Target, a phosphatase from unclassified Caldilineaceae (possibly a single domain of it): MDIKELAAGNGTIGVTTCPGILATPGDTRSPADRLVADLQNLLDWGTTALVTLLEDVEFEILNVQDLGSTAMAVGMTWIHLPIADHTVPGEWFENLWPPYSTVLCGMLVEGKKVTIHSRSGYERNGMVAARLLIEAGLSADEALAQARTLAADILLDEVRVNWVLKGQSHA

Starting nanobody, numbered sequentially along the chain, as is the target: QVQLVESGGGLVQAGDSLRLSCAASGRLSSILFMGWFRQAPGKERERVASIILSTGKTDYADSVKGRFTISRDNAKRTLYLQMNTLKPEDTAVYYCAAFDLPMRPYWGQGTQVTVSS

Co-folded model of the target and the binder:
């Protein structure tokens, strides 16, 4: 699977689509075997913590209900922080984010790798990655510049950019 | 599973201090962080303070920074909230919370804090 890398000081943020959802041509593996293989790929790349931004309903839609349990079974820390597609995180996410960000930033300072994934695009995972880069100590300009390399035309709208910039007051 | 029981709430005057306690029982090995939340009438529940169990690092809502201190006693499995310089705006039901993987919250029953002017 493709893992895009963002530099976070001593550590690395991996950004990817949902494990287990893409079949290559000629792939005869079951969906469960594909999920295990993709998660093993993330572990082999060096993922210490896997952050899943899927809403609960998306696990069923994508047939990845075992994603979290499988990630833990192969040896990753699994963190589930659901974000509705096509929007910014709400007040409840903001209430929980600071302690999770503190844990993730600690891993990055230690030179560890954190992987963030959403469904199939790079808007949700890119937005969270940029926010985490700021809270890990990058300037807002560098964090946004790095996250914008993930895909064309992401993180251009004022609403998402302003959400990312809230990381400057939490750093 | 985890059980949380808050105590130490009450009626105080503005400027007073209170110390809230949260006794935790059950399995804490999967808990990533614990915290204090509060809910005033007609408002959504909001985070007041949190502590990462593995590192001891703390975080505070802006409205309480410098006035409130979260701490814990590992031997007694107790979480504390020291609330100094209380204001009428701090009036709420205060809840202890623990968050495990995959992010399931455990809540206490809550303890009322009322700050009169």
């Amino acid at each position: 699977m493709d893992i895009k890398e963002l530099a976070a000081g001593n550590g690395t943020i991996g950004v990817t689509t949902c494990p287990g959802i893409l079949a290559t041509p000629g792939d005869t593996r079951s969906p469960a075997d594909r999920l295990v293989a993709d998660l093993q790929n993330l572990l082999d790349w060096g993922t210490t913590a896997l952050v899943t931004l899927l809403e609960d309903v998306e696990f069923e839609i994508l047939n990845v209900q075992d994603l979290g349990s499988t990630a833990m079974a192969v040896g990753m820390t699994w963190i589930h922080l659901p974000i509705a597609d096509h929007t910014v995180p709400g007040e409840w996410f903001e209430n929980l984010w600071p302690p999770y960000s503190t844990v993730l930033c600690g891993m990055l300072v230690e030179g560890k790798k954190v992987t963030i994934h959403s469904r199939s695009g790079y808007e949700r995972n890119g937005m969270v990655a940029a926010r985490l880069l700021i809270e890990a100590g990058l300037s807002a300009d560098e964090a946004l510049a790095q996250a914008r390399t993930l895909a064309a035309d992401i993180l251009l709208d004022e609403v998402r950019v302003n959400w990312v910039l809230k990381g400057q007051s939490h750093a | 599973q985890v059980q949380l029981v808050e105590s130490g709430g009450g009626l105080v005057q503005a400027g007073d201090s209170l110390r809230l306690s949260c006794a935790a029982s059950g399995r804490l090995s999967s808990i990533l962080f614990m915290g204090w939340f509060r809910q005033a009438p007609g408002k959504e529940r909001e985070r007041v303070a949190s502590i990462i169990l593995s590192t001891g690092k703390t975080d505070y809502a802006d409205s309480v920074k410098g006035r409130f201190t979260i701490s814990r006693d590992n031997a007694k499995r107790t979480l504390y909230l020291q609330m100094n310089t209380l204001k009428p705006e701090d009036t709420a039901v205060y809840y202890c919370a623990a968050f495990d993987l995959p992010m399931r919250p455990y809540w206490g029953q809550g303890t009322q804090v009322t700050v009169s002017s």

All structures and changes in binding described here are computed predictions rather than measurements.

## Variant 1: a larger ring in CDR1

What happens when F33W enlarges an aromatic side chain of the starting nanobody?

Prediction: Computed binding goes up sharply. The binder's Phe33 rests against Pro99 and Tyr100 on a target helix. Tryptophan keeps both contacts and also reaches target Leu96, and covering more of this nonpolar patch probably outweighs the contact lost between binder Leu32 and target Val103. This variant becomes the current lead.

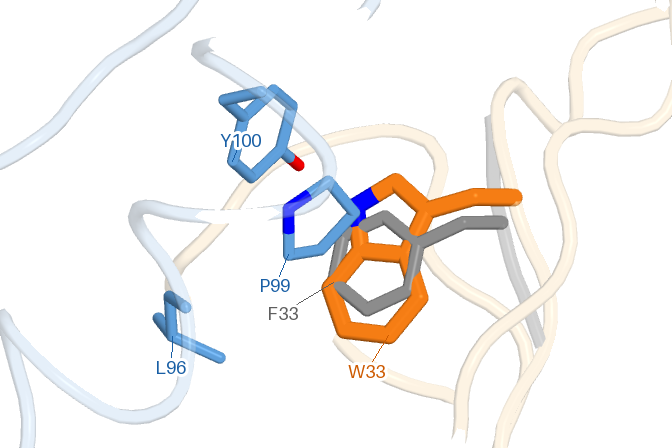
F33W beside target Leu96, Pro99 and Tyr100, with the old side chain gray, the new one orange and target residues blue. Only one of the repeated predictions is pictured each time, with dashes for its possible hydrogen bonds; the description keeps to bonds found in a majority of the models.

## Variant 2: branched side chains in CDR3

How does the loop respond to F99I+L101I+P102L, which keeps all three positions hydrophobic?

Prediction: The combination is predicted to be very damaging. In the current lead, binder Phe99 touches target Leu96, Leu101 meets target Trp78, and Pro102 lies against target His80, Leu81 and Tyr100. The variant cannot be placed reliably on the target, so no single edit can be blamed, but hydrophobic character alone seems insufficient.

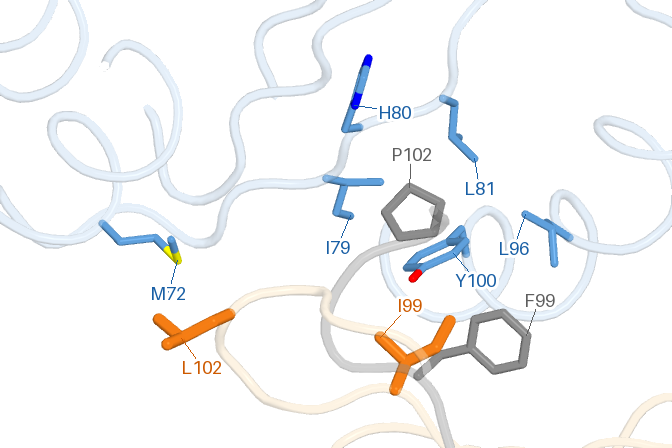
P102L and F99I, overlaid on the earlier pose, near target His80, Leu81, Leu96 and Tyr100.

## Variant 3: methionine at 99

Can a flexible chain stand in for a CDR3 ring, as in F99M?

Prediction: This variant is expected to be a much weaker binder. It gives up the ring that lies against target Leu96, and no dependable binding arrangement emerges. A flat, rigid side chain may be needed to seat the loop.

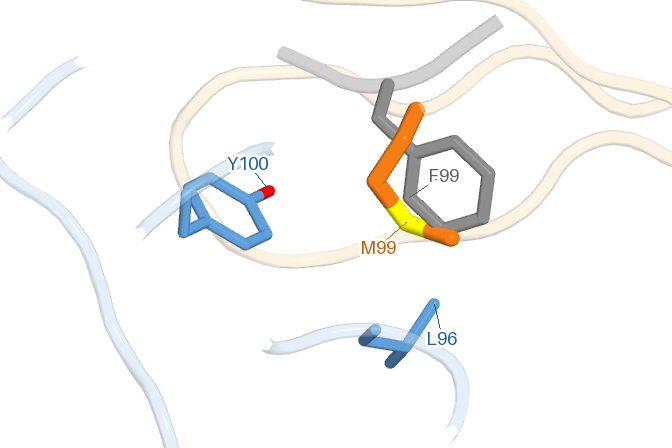
F99M with target Leu96 and Tyr100.

## Variant 4: edits in two loops

What follows from S30G+W33F+P102T, which restores the original CDR1 ring and replaces a CDR3 proline?

Prediction: Together, the edits are predicted to stabilize the complex. Binder Thr102 lies against target Trp78 and His80, where proline met His80, Leu81 and Tyr100. Next to it, binder Leu101 gains contact with target Ile79 and a backbone-to-backbone hydrogen bond with target His80. Removing proline's constraint may let CDR3 pair with this target strand, though no edit is tested alone.

In CDR1, position 30 has no steady contact before or after, Phe33 gives up target Leu96, and Leu32 regains target Val103. The current lead is now the starting design with S30G+P102T.

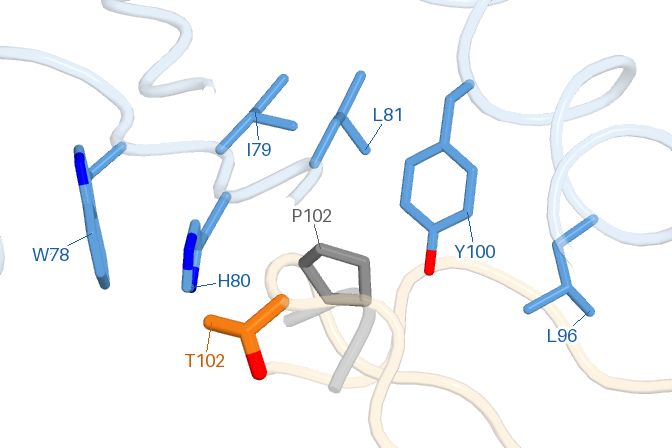
P102T among target Trp78, Ile79, His80, Leu81 and Tyr100.

## Variant 5: a charge at 99

What does F99D do by placing a carboxylate in CDR3?

Prediction: Computed binding goes down. In the current lead, binder Phe99 contacts target Trp92 and Leu96. Aspartate instead touches and hydrogen-bonds to target Tyr100, while binder Phe37 also loses target Trp92. The new bond probably cannot repay the lost nonpolar contact and the cost of partly burying a charge.

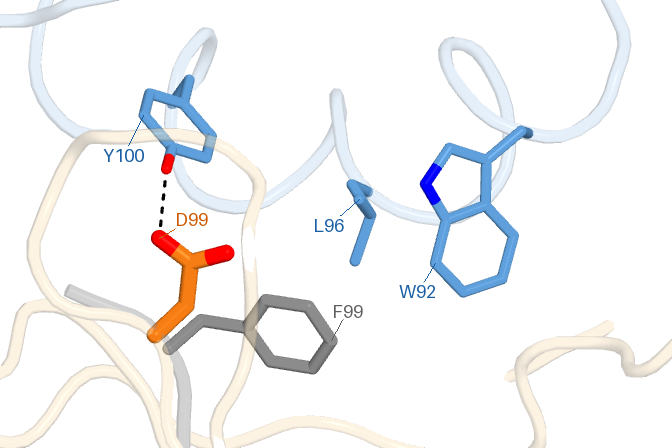
F99D near target Trp92, Leu96 and Tyr100.

## Variant 6: a CDR1 pair and position 100

Suppose CDR1 loses a ring and CDR3 gains one: how does L32I+F33M+D100Y fare?

Prediction: The set is expected to hurt badly. Binder Ile32 keeps target Tyr100 but loses Val103, and Met33 trades target Tyr100 for Leu96. The binder's new tyrosine makes only the backbone hydrogen bond that aspartate already made to target Tyr100. A poorer CDR1 fit on the helix is plausible, although the edits cannot be separated.

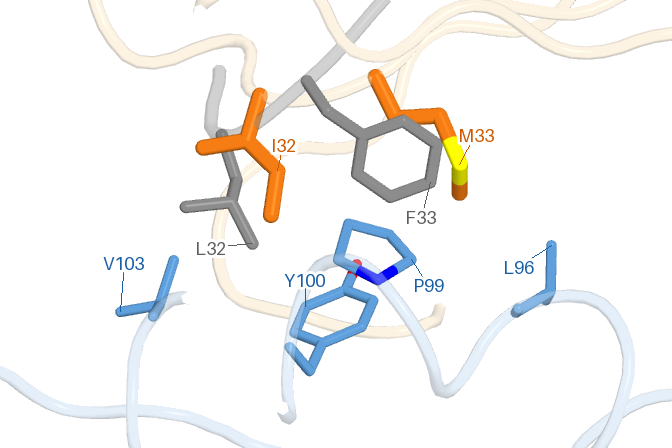
F33M and L32I beside target Leu96, Pro99, Tyr100 and Val103.

## Variant 7: a hydroxyl at 33

What is the effect of adding just a hydroxyl group with F33Y?

Prediction: The edit is predicted to destabilize the complex. Binder Tyr33 retains target Pro99 and Tyr100 and adds a hydrogen bond to the backbone of target Leu96, but binder Phe99 loses target Trp92. Stripping water from the hydroxyl and accommodating it may cost more than the bond returns.

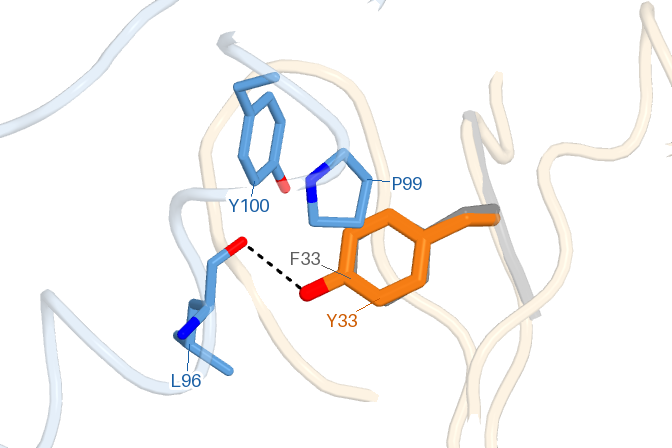
F33Y with target Leu96, Pro99 and Tyr100.

## Variant 8: tryptophan at 99

How does CDR3 take a larger aromatic side chain, F99W?

Prediction: A weaker binder is expected. Tryptophan touches the same target residues as phenylalanine, Trp92 and Leu96. Elsewhere, binder Arg47 stops packing against target Asn95, and binder Met103 loses its backbone hydrogen bond to target Tyr100. The extra bulk may nudge other residues out of place.

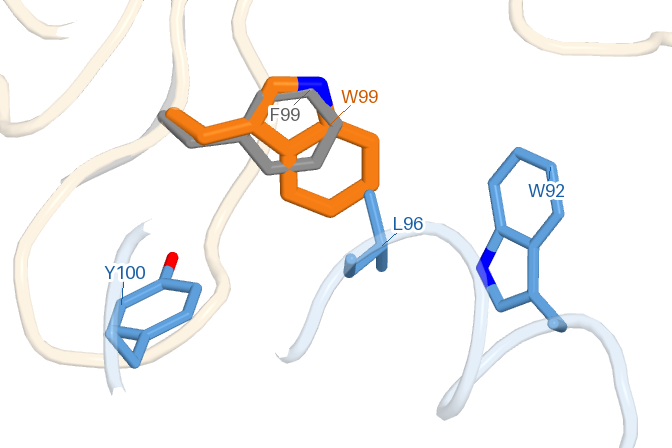
F99W beside target Trp92, Leu96 and Tyr100.

## Variant 9: one edit per loop

Where does L32S+D59F+M103L take the design?

Prediction: Computed binding falls steeply, and the variant has no trustworthy docked position. In the current lead, binder Leu32 contacts target Tyr100 and Val103, Met103 nestles among target Leu81, Phe93, Leu96 and Tyr100, and Asp59 only grazes the target. Disturbing the two hydrophobic sites is a likely cause, though Phe59 could also contribute.

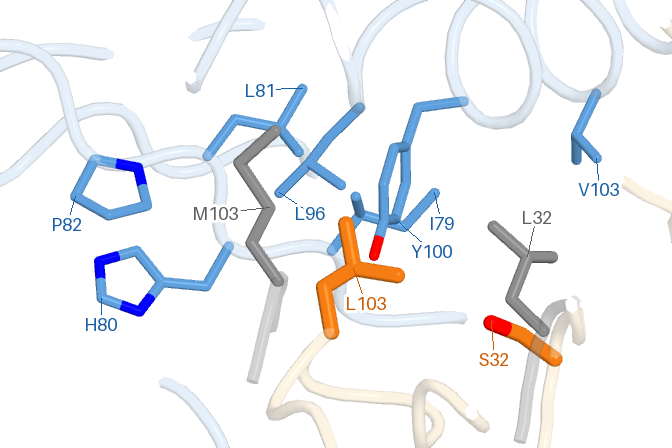
M103L and L32S, overlaid on the earlier pose, near target Leu81, Leu96, Tyr100 and Val103.

## Variant 10: isoleucine at 33

Does it matter if F33I swaps the CDR1 ring for a branched chain?

Prediction: The swap is predicted to be highly damaging. Isoleucine still touches target Pro99 and Tyr100, but in the binder's framework Phe37 loses target Trp92, and Arg47 loses packing and a hydrogen bond with target Asn95. The ring may help set how the whole nanobody sits against the helix.

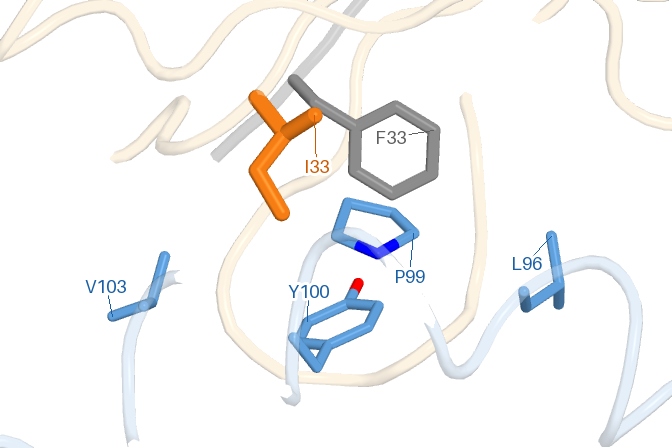
F33I among target Leu96, Pro99, Tyr100 and Val103.

## Variant 11: tyrosine at 101

What comes of L101Y, which puts a ring beside the target strand?

Prediction: The edit is predicted to be advantageous. Binder Tyr101 keeps leucine's contact with target Ile79 and its backbone pairing with His80, and extends to target Thr77. Binder Leu32 also picks up target Pro99. The longer, flatter side chain probably covers more of the strand. L101Y joins S30G+P102T in the current lead.

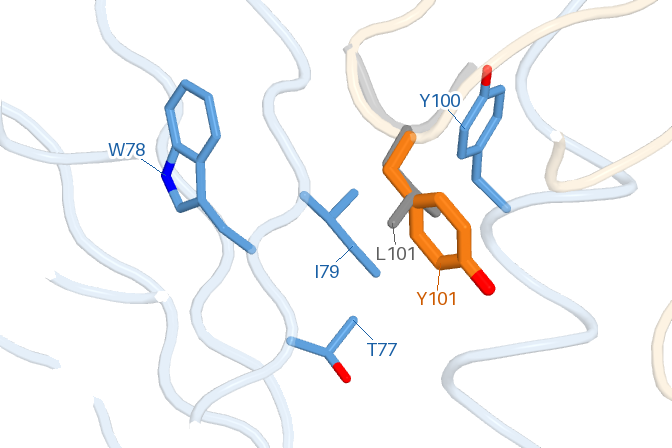
L101Y alongside target Thr77, Trp78, Ile79 and Tyr100.

## Variant 12: isoleucine at 103

Are two hydrophobic residues of similar size interchangeable in M103I?

Prediction: Computed binding drops a long way. Binder Met103 reaches target Leu81, Phe93, Leu96 and Tyr100, bridging the region between strand and helix. Isoleucine gains target Pro82 but loses Phe93, Leu96 and the backbone hydrogen bond to Tyr100. This site appears to need methionine's unbranched reach.

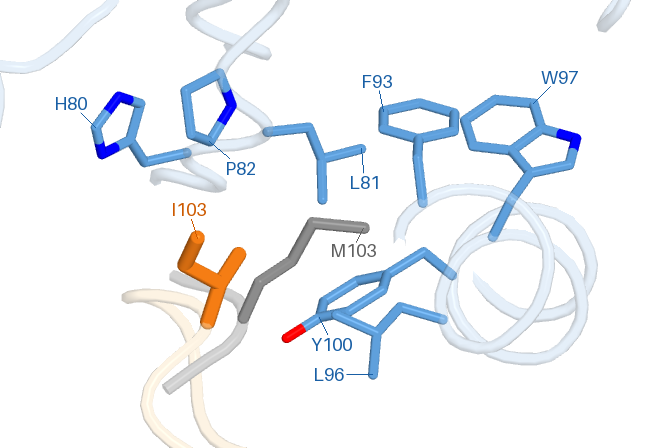
M103I among target Leu81, Pro82, Phe93, Leu96 and Tyr100.

## Variant 13: methionine at 33

How does F33M behave as a single edit?

Prediction: It is expected to hurt considerably. Binder Met33 keeps target Pro99 and Tyr100 and adds Val103. However, binder Leu32 loses target Pro99 and Val103, and Phe37 loses target Trp92. A flexible chain may support its neighbors less well than a ring, even while it touches more residues itself.

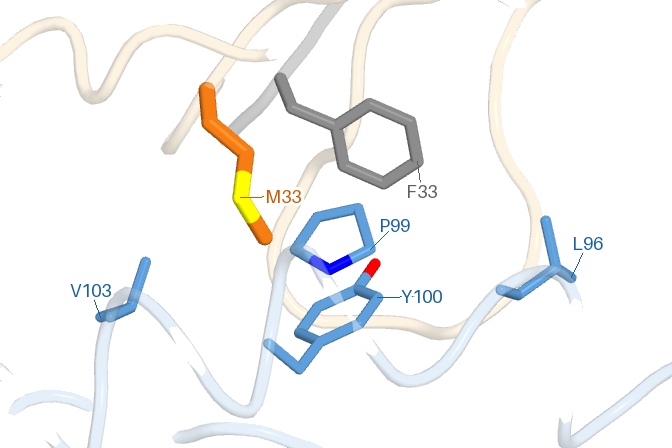
F33M near target Leu96, Pro99, Tyr100 and Val103.

## Variant 14: three aliphatic residues

What should we expect from F33V+Y101L+M103I?

Prediction: These edits are predicted to destabilize the complex severely. The model settles on no reliable arrangement, so the new contacts are unknown. The result fits the single edits, which favored tyrosine over leucine on the target strand, methionine over isoleucine near target Phe93, and a ring against target Pro99 and Tyr100.

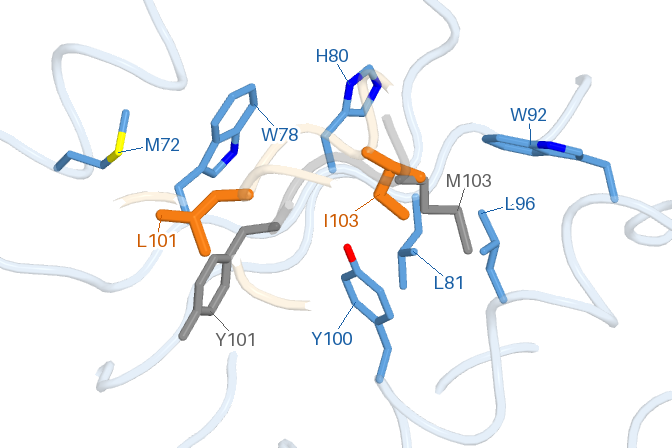
M103I and Y101L with target Trp78, His80, Leu81, Leu96 and Tyr100.

## Variant 15: tyrosine in a new background

With Tyr101 now in the binder, what does F33Y do?

Prediction: Computed binding goes down again. As before, binder Tyr33 keeps the ring's contacts and hydrogen-bonds to the backbone of target Leu96, while binder Phe99 loses target Trp92. Seeing the same trade in both backgrounds suggests that the hydroxyl suits this nonpolar patch poorly.

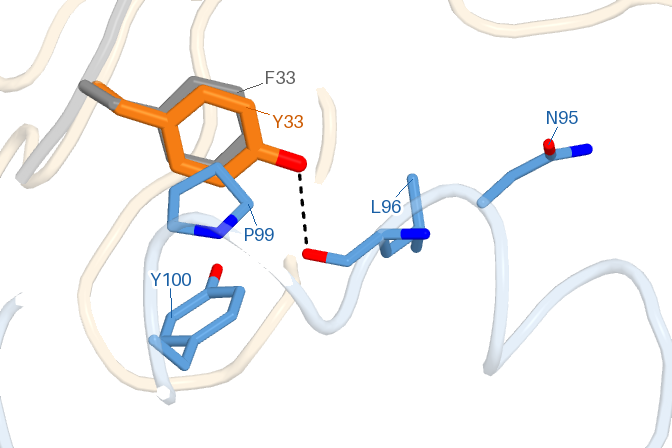
F33Y beside target Asn95, Leu96, Pro99 and Tyr100.

## Variant 16: isoleucine at 101

How does the target strand receive Y101I?

Prediction: The variant is expected to be a far weaker binder. Backbone pairing with target His80 survives, but the side chain moves from target Thr77 and Ile79 to Met72 and Trp78. Binder Leu32 loses target Pro99 and Val103, and Met103 loses its hydrogen bond to target Tyr100. Since leucine served here in earlier leads, branching right next to the backbone may be the difficulty.

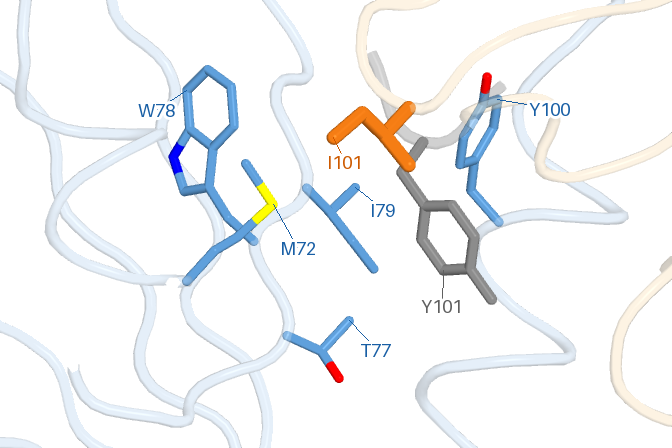
Y101I near target Met72, Thr77, Trp78 and Ile79.

## Variant 17: redistributing the rings

What if F33L+S50W+Y101F removes a ring from CDR1, adds one to CDR2 and trims a hydroxyl from CDR3?

Prediction: The combination is predicted to be strongly damaging. Binder Trp50 contacts target Pro98, Pro99 and Thr102, where serine only brushed Pro99, and Phe101 preserves tyrosine's contacts. Binder Leu33, though, loses target Tyr100, and Phe37 loses target Trp92. F33L is a natural suspect, but its effect is not isolated.

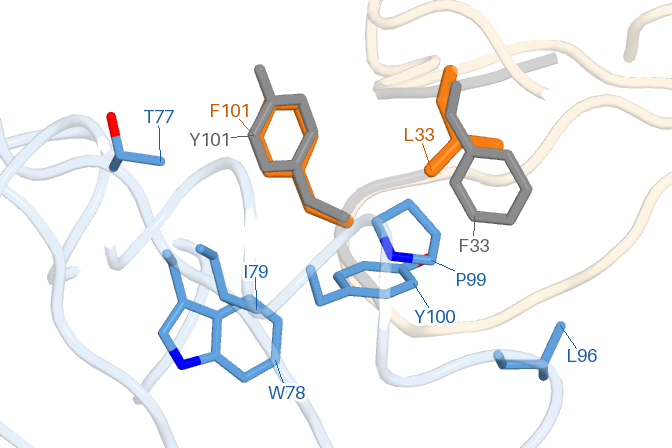
Y101F and F33L with target Thr77, Ile79, Pro99 and Tyr100.

## Variant 18: nonpolar edits across the loops

How does the complex respond to F33I+D59M+T102V?

Prediction: Computed binding goes down sharply, leaving no credible bound structure to inspect. F33I alone was already very costly in an earlier lead and could account for this. The effects of replacing binder Thr102, which lay against target Trp78 and His80, and Asp59, which skimmed target Pro98, remain unresolved.

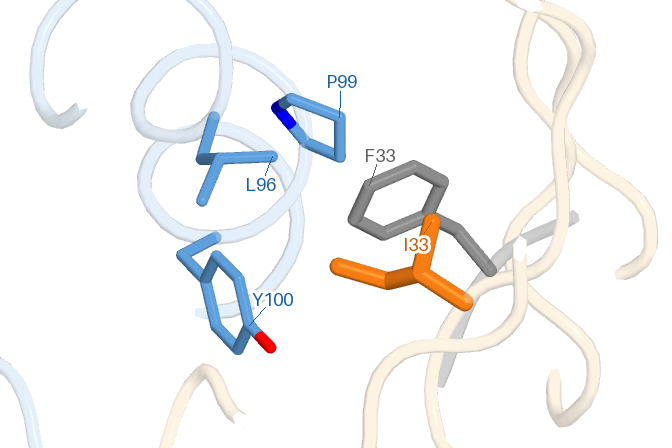
F33I beside target Leu96, Pro99 and Tyr100.

## What this target wants from a binder

The best design overall is variant 11: QVQLVESGGGLVQAGDSLRLSCAASGRLSGILFMGWFRQAPGKERERVASIILSTGKTDYADSVKGRFTISRDNAKRTLYLQMNTLKPEDTAVYYCAAFDYTMRPYWGQGTQVTVSS

It carries S30G+L101Y+P102T, has a confidently modelled interface, and is expected to be a much stronger binder than the starting nanobody.

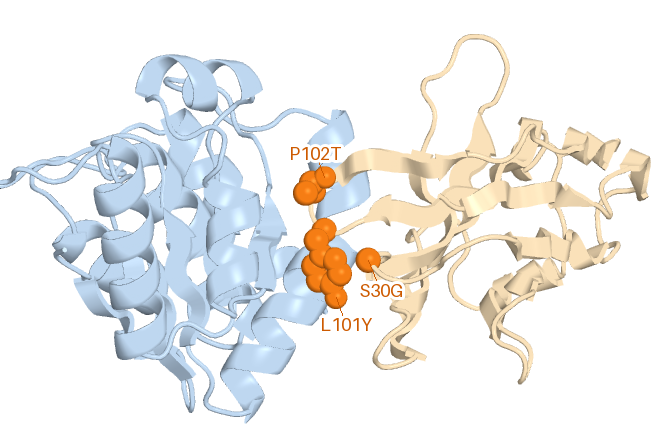
The whole final complex, with the target pale blue, the binder pale orange and side chains that differ from the start as orange spheres.

The predictions favor a binder that covers the target's helical surface from Trp92 to Val103 while pairing with the strand from Thr77 to His80.

On the helix, they favor an aromatic ring without a hydroxyl at binder position 33. The best design has phenylalanine there, while tryptophan was much better in the starting background and was never tried with Thr102. Phenylalanine is preferred at binder position 99. The binder's Leu32, Phe37, Arg47, Ile52, Lys57 and Trp107 supply surrounding contacts, though none was edited alone.

Along the strand, the favored arrangement is binder Tyr101, with its backbone bonded to target His80, followed by Thr102, whose benefit was seen only alongside other edits. Between strand and helix, the predictions favor the long, unbranched side chain of binder Met103.

They argue against aliphatic residues or tyrosine at binder position 33, against methionine, aspartate or tryptophan at 99, and against isoleucine at 101 or 103. In these models, shape matters as well as hydrophobicity, and a new hydrogen bond or contact often fails to help when others are lost across the interface.